The target is a rhodanese-related sulfurtransferase from Rhodobacterales, or possibly one domain of it: MTNYQLPNISAEDAIAALNTSQPPVLIDVRKEQARGAIGVQGAIWINPMTLDHQQASAMPRGSTLIYCVHGHEVSQFACALARIHGVDAKYVIGGFAALAATGARMEDFA

The starting binder is a nanobody: EVQLVESGGGLVQAGGSLRLSCVASGIILSRSIIAWYRQPPGNERDWVATIYRDKIDYADSVKGRFTVSRDNAKNTLYLQMNSLEPEDTATYYCWDLQSKIWGQGTLVTVSS

In silico complex, binder last:
Amino acid sequence: MTNYQLPNISAEDAIAALNTSQPPVLIDVRKEQARGAIGVQGAIWINPMTLDHQQASAMPRGSTLIYCVHGHEVSQFACALARIHGVDAKYVIGGFAALAATGARMEDFA
Amino acid sequence: EVQLVESGGGLVQAGGSLRLSCVASGIILSRSIIAWYRQPPGNERDWVATIYRDKIDYADSVKGRFTVSRDNAKNTLYLQMNSLEPEDTATYYCWDLQSKIWGQGTLVTVSS
């Protein structure tokens, strides 16, 4: 029996990857009402309730990290959709909460 | 509000070159995922290229002939099209992935 889990990354390893000279694309899929005014530096917010095939098919090729609030169903769904379209996507274990707790750099959405 | 305005389309002979522009307002292009699409007459819109930061991906049909670039000071995206073929005839659009907003398009006609 094979228990396939979507590719994922710890908050610590995500932060390390984001601090390299060639950081992954970072996608914030927190629901609009849950995202607040602050996100991880460099993240692009995509509304998970309207995320569709066209957006997934046009995403940059290469490494992409996706986070929601806690790393549960929302970021895993977005990760699966992106991977169907050939994106090298991983979801962040523990989501925004873990990234914040681990010291990710933050910025205001504006 | 997000607005994207394409320009630079026109009539060009096969083998020629043309540079399209996409001027953006309401978003910062250097922090956005933006794509070029084209719609040949009577057909669906086809993906051409995506740019995010320094990462650019091209459709196989245009690779080596088309180049995307960005002028951050002017918040403007460019599509340089070289070695144009009649099959490149289409209305060209830029598209902001996050907002799903399209520009109005600019028509490119390549005659043989």

The site combines the target's strand residues Val25 and Ile27, the helical residues Gln54, Gln55, Ser57 and Ala58, and loops that include Pro23, Pro24, Ile44 to Ile46, Thr50, Asp52 and Met59 to Gly62. The nanobody meets it with all three CDR loops and framework residue Trp47. Numbering runs sequentially along each chain and follows no antibody scheme.

All structures and effects here come from computation, and none has been confirmed by experiment. Each mutant is compared with the template, the best design up to that point.

## Leu97Trp

Leu97Trp, in CDR3, is predicted to weaken binding. Leucine rests against the target's Ile46, Gln55, Ala58 and Met59, and its backbone hydrogen-bonds to Gln55. With tryptophan the nanobody shifts, and the new ring lies against target Leu6, Gln76, Phe77 and Ala80. The salt bridge from binder Arg31 to target Glu107 disappears, as does binder Gln98's packing against target Trp45. The indole is probably too large for the original niche.

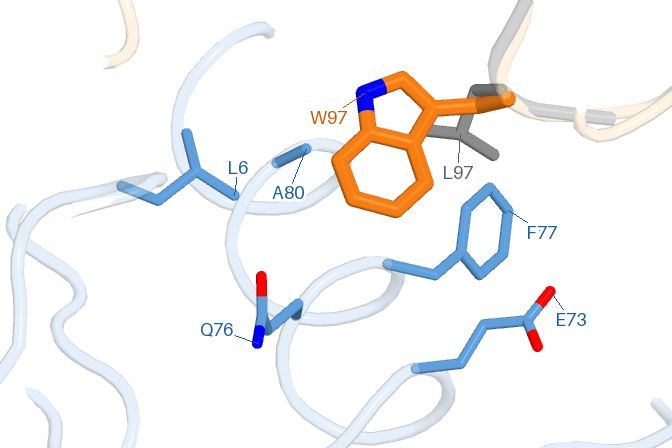
Leu97Trp near target Leu6, Gln76, Phe77 and Ala80, with the old binder overlaid on the new pose, the old side chain gray, the new one orange and target residues blue. Each close-up shows one of several predicted models, with close polar atoms joined by dashes; the description keeps to bonds found in a majority of the models.

## Trp95Glu

The predicted effect of Trp95Glu is strongly negative. This CDR3 tryptophan covers Gln54, Gln55 and Ala58 on the target's helix, whereas the mutant cannot be placed reliably. Glutamate offers much less surface and would bring a charge into a covered spot, either of which could be responsible.

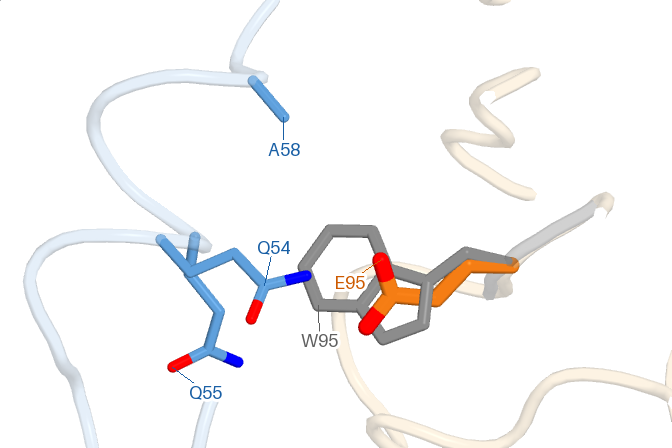
Trp95Glu overlaid on the earlier pose, beside target Gln54, Gln55 and Ala58.

## Asp57Tyr

Asp57Tyr, in CDR2, is predicted to stabilize the complex. Aspartate touches the target's Arg61 and hydrogen-bonds to its backbone. Tyrosine extends along Pro60, Arg61 and Gly62 and bonds to the backbone of Gly62 instead. Covering more of the loop while keeping a polar link may account for the gain. Tyr57 enters the template.

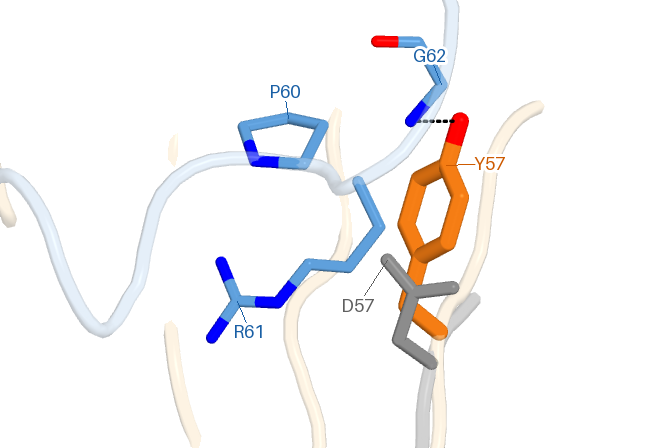
Asp57Tyr beside target Pro60, Arg61 and Gly62.

## Thr50Trp

Changing the binder's Thr50 to tryptophan is predicted to be highly deleterious. This small CDR2 residue hydrogen-bonds to the backbone of target Ala58 and touches Pro60. The mutant yields no dependable binding geometry, plausibly because the bulky ring lacks room and cannot reproduce threonine's short hydrogen bond.

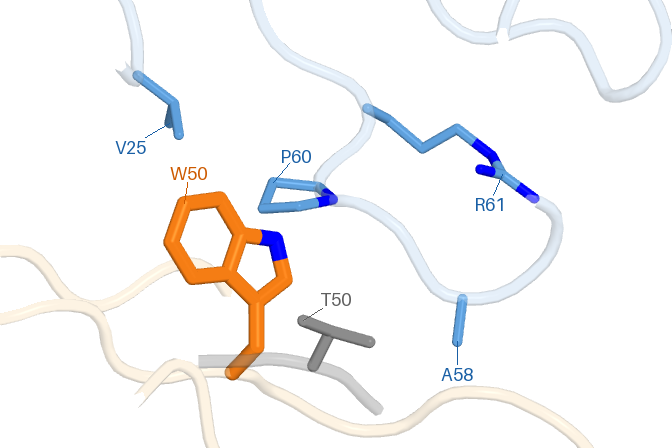
Binder Thr50Trp with target Val25, Ala58, Pro60 and Arg61.

## Lys100Leu

Lys100Leu, in CDR3, is predicted to destabilize the complex severely. Lysine forms a salt bridge with the target's Asp52, hydrogen-bonds to the backbone of the target's Thr50 and lies along Gln55. Leucine could mimic part of lysine's hydrocarbon stem but none of its polar chemistry, which may be why the mutant's placement is uncertain.

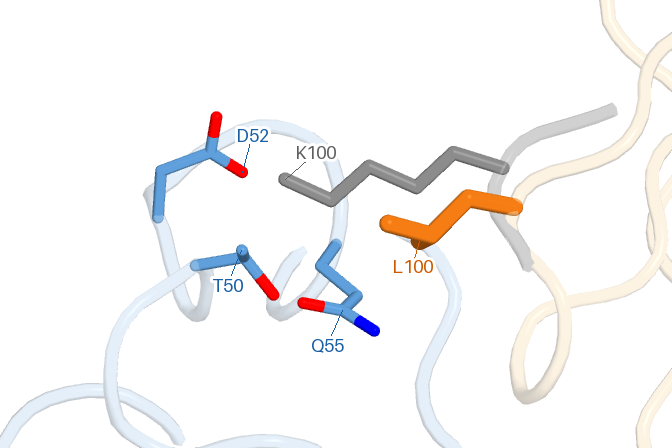
Lys100Leu near target Thr50, Asp52 and Gln55.

## Lys55Tyr

For Lys55Tyr, in CDR2, the predicted effect is positive. Lysine only grazes the target's Gln22 and Pro23, while tyrosine makes a hydrogen bond to the Pro23 backbone. A flexible, mostly idle side chain thus gives way to a stiffer one with a defined partner, a likely source of the benefit. The template now carries Tyr55 and Tyr57.

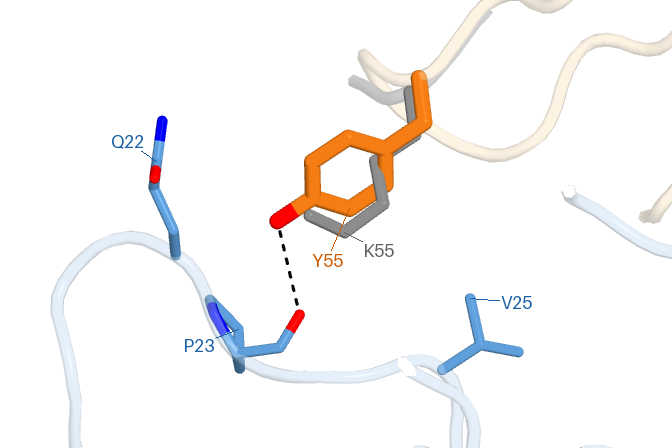
Lys55Tyr beside target Gln22, Pro23 and Val25.

## Lys100His

Lys100His is predicted to weaken binding sharply. Histidine still touches target Gln55 and hydrogen-bonds to Asp52, but the salt bridge and the contacts with target Thr50 are gone. Histidine is shorter than lysine and mostly uncharged at neutral pH, so polarity alone seems insufficient here.

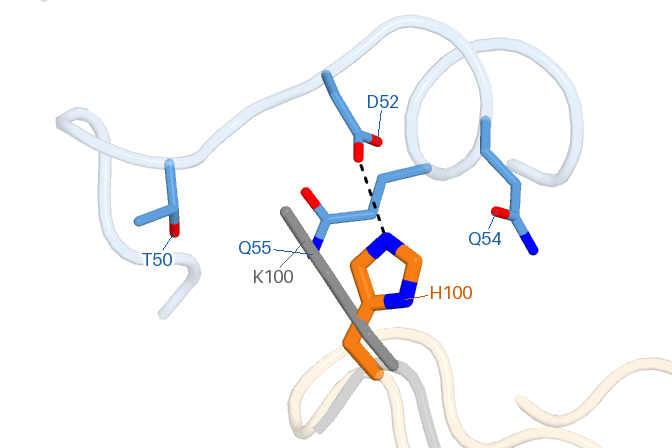
Lys100His with target Thr50, Asp52, Gln54 and Gln55.

## Leu97Met

Leu97Met has a large negative predicted effect. Methionine touches the same target residues as leucine, Ile46, Gln55, Ala58 and Met59, and the backbone hydrogen bond to Gln55 survives. The contacts therefore do not explain the result. Branched leucine may simply fit better than a flexible, unbranched chain.

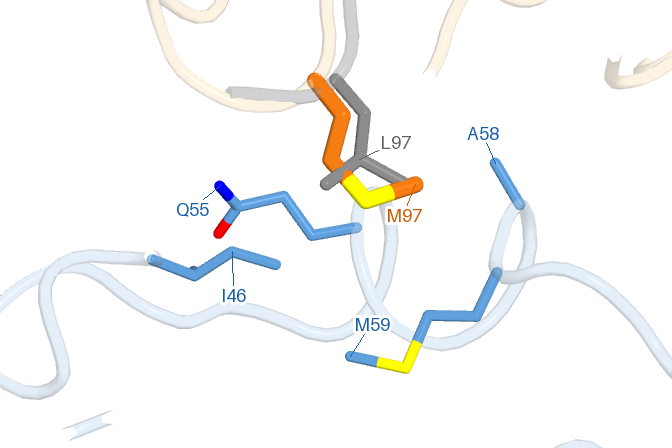
Leu97Met among target Ile46, Gln55, Ala58 and Met59.

## Tyr52Phe

Tyr52Phe, in CDR2, is predicted to be deleterious. Both rings lie against the target's Val25 and Ile44, but only tyrosine hydrogen-bonds to the backbone of Gly42. Binder Ile33 also loses touch with target Ile44. Since the change removes only a hydroxyl, that group appears useful in this template, perhaps by steadying the ring and its neighbors.

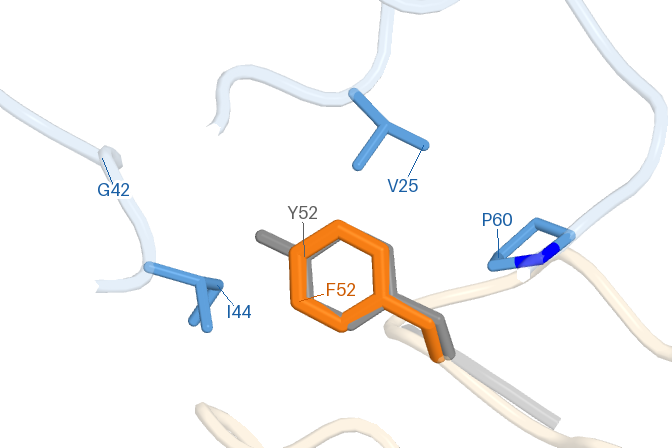
Tyr52Phe with target Val25, Gly42, Ile44 and Pro60.

## Gln98Leu

Gln98Leu, in CDR3, is predicted to destabilize the complex greatly. Glutamine hydrogen-bonds to the backbone of target Trp45, whereas leucine just leans against Ile44. Elsewhere, binder Tyr37 gains packing and hydrogen bonds with target Gln54, and binder Tyr52 loses its bond to target Gly42. The new contacts apparently cannot make up for the lost links to the target's backbone.

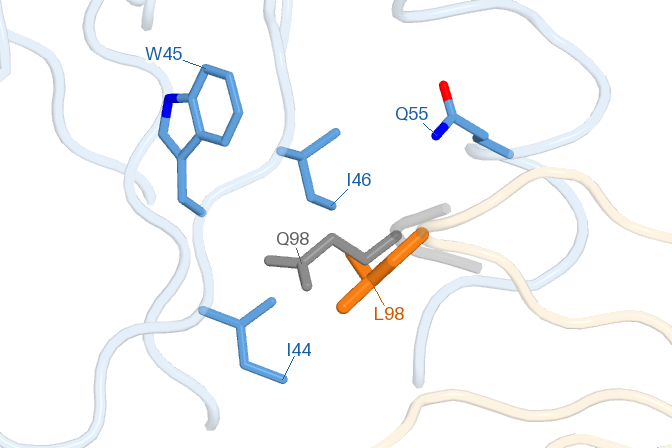
Gln98Leu near target Ile44, Trp45, Ile46 and Gln55.

## Tyr57Phe

Tyr57Phe is predicted to be strongly deleterious. Phenylalanine keeps the contacts with target Pro60, Arg61 and Gly62 but loses the hydrogen bond to the Gly62 backbone. This suggests that a ring here is worth having only if it also satisfies the polar backbone it covers.

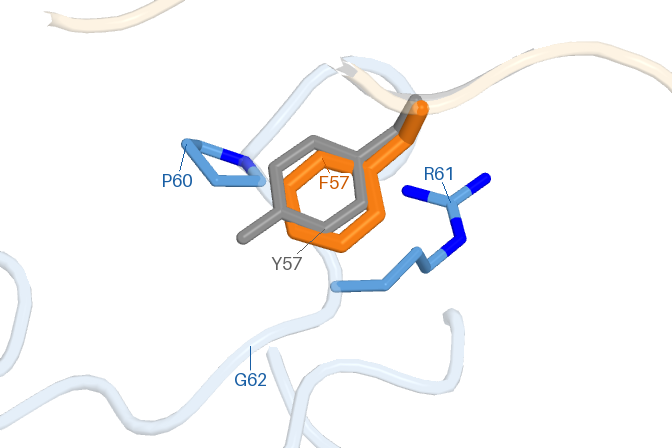
Tyr57Phe against target Pro60, Arg61 and Gly62.

## Tyr57Gly

Tyr57Gly is predicted to strengthen binding. Glycine gives up tyrosine's hold on target Pro60, Arg61 and Gly62 and makes no lasting contact itself. However, binder Tyr55 now rests against Pro60 and hydrogen-bonds to the Arg61 backbone, while binder Tyr52 loses its bond to target Gly42.

Removing the side chain probably frees space for Tyr55. That would distinguish glycine from phenylalanine, which occupies the space without supplying a hydrogen bond. The template becomes Tyr55 with Gly57.

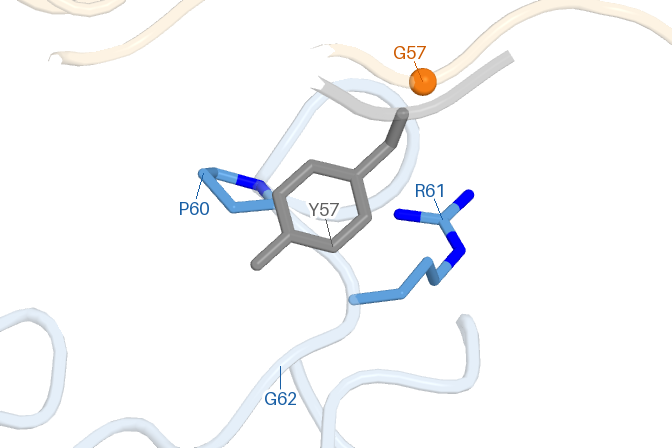
Tyr57Gly beside target Pro60, Arg61 and Gly62.

## Leu97Glu

Binding is predicted to weaken greatly with Leu97Glu. Leucine's contacts with target Ile46, Gln55, Ala58 and Met59 give way to an arrangement too uncertain to interpret. Placing a carboxylate among these largely nonpolar neighbors would mean stripping away its water with no opposite charge to compensate.

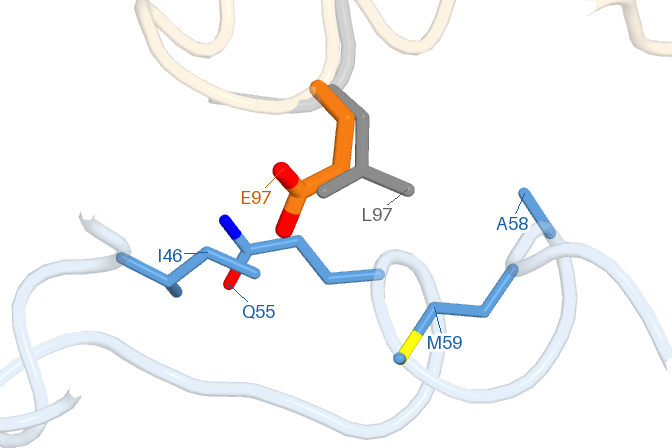
Leu97Glu overlaid on the earlier pose, among target Ile46, Gln55, Ala58 and Met59.

## Tyr55Phe

The predicted effect of Tyr55Phe is negative. Phenylalanine stays against target Pro60 and adds Val25 and Gly62, but the hydrogen bond to the Arg61 backbone is lost. Binder Arg53 picks up a bond to the backbone of target Pro23. Even so, tyrosine's hydroxyl seems more valuable than the broader packing.

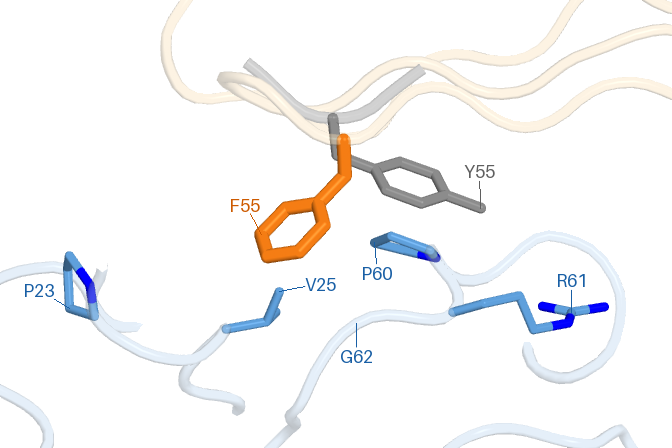
Tyr55Phe with target Pro23, Val25, Pro60, Arg61 and Gly62.

## Thr50Met

Thr50Met, in the binder's CDR2, is predicted to destabilize the complex markedly. Threonine hydrogen-bonds to the backbone of target Ala58, and with methionine no trustworthy arrangement emerges. Like tryptophan, methionine is larger and lacks the hydroxyl, so these mutants cannot separate crowding from loss of the bond.

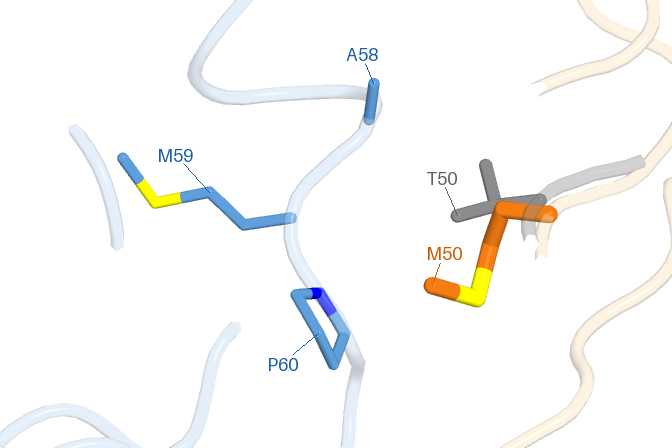
Binder Thr50Met near target Ala58, Met59 and Pro60.

## Lys100Thr

Lys100Thr is predicted to be highly deleterious. Threonine retains contact with target Gln55 but loses both the Asp52 salt bridge and the links to target Thr50. Together with leucine and histidine, it suggests that this position needs reach combined with positive charge.

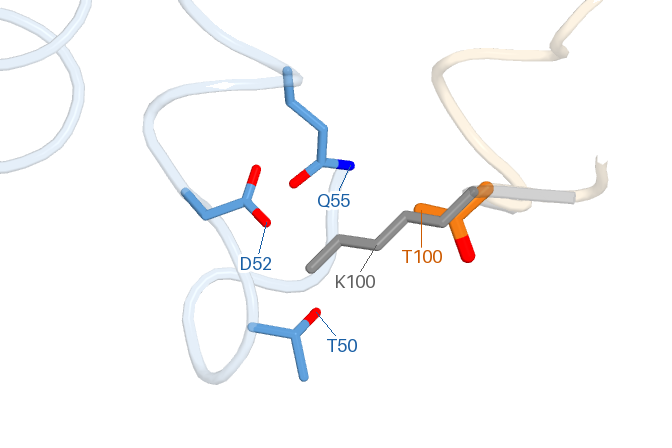
Lys100Thr with target Thr50, Asp52 and Gln55.

## The resulting design

The best design overall carries Lys55Tyr and Asp57Gly, the latter reached by way of tyrosine: EVQLVESGGGLVQAGGSLRLSCVASGIILSRSIIAWYRQPPGNERDWVATIYRDYIGYADSVKGRFTVSRDNAKNTLYLQMNSLEPEDTATYYCWDLQSKIWGQGTLVTVSS

It is predicted to bind far more strongly than the starting nanobody, and its interface is modelled with confidence.

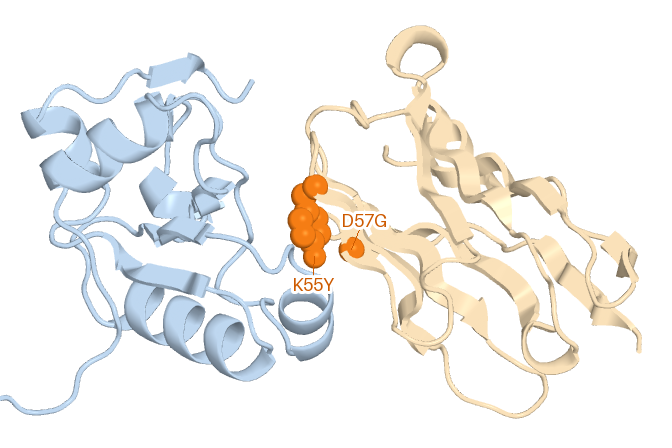
The final complex, with the target pale blue, the binder pale orange and the side chains that differ from the start shown as orange spheres.

## What this target wants from a binder

In CDR3, the predictions favor keeping the original chemistry. Binder Trp95 provides a broad ring against target Gln54 and Gln55, and Leu97 a branched hydrophobic side chain among target Ile46, Ala58 and Met59. Gln98 supplies an amide for the backbone of target Trp45, while Lys100 reaches target Asp52 and Thr50 with a positive charge.

In CDR2, they favor groups that can pair with the target's backbone. The binder's small, polar Thr50 bonds to Ala58, and its Tyr55 covers Pro60 while bonding to Arg61, apparently helped by glycine at binder position 57. Tyrosine is also preferred at binder position 52, against target Val25, Ile44 and Pro60, although its hydroxyl was tested before the Gly42 bond disappeared. Binder Ile33, Trp47 and Arg53 contact the target too, but were never varied.

The predictions argue against glutamate at binder positions 95 and 97, tryptophan or methionine at 50 and 97, and shorter, uncharged residues at 100. They also disfavor trading a backbone hydrogen bond for purely hydrophobic contact, as leucine does at 98 and phenylalanine does at 52, 55 and 57.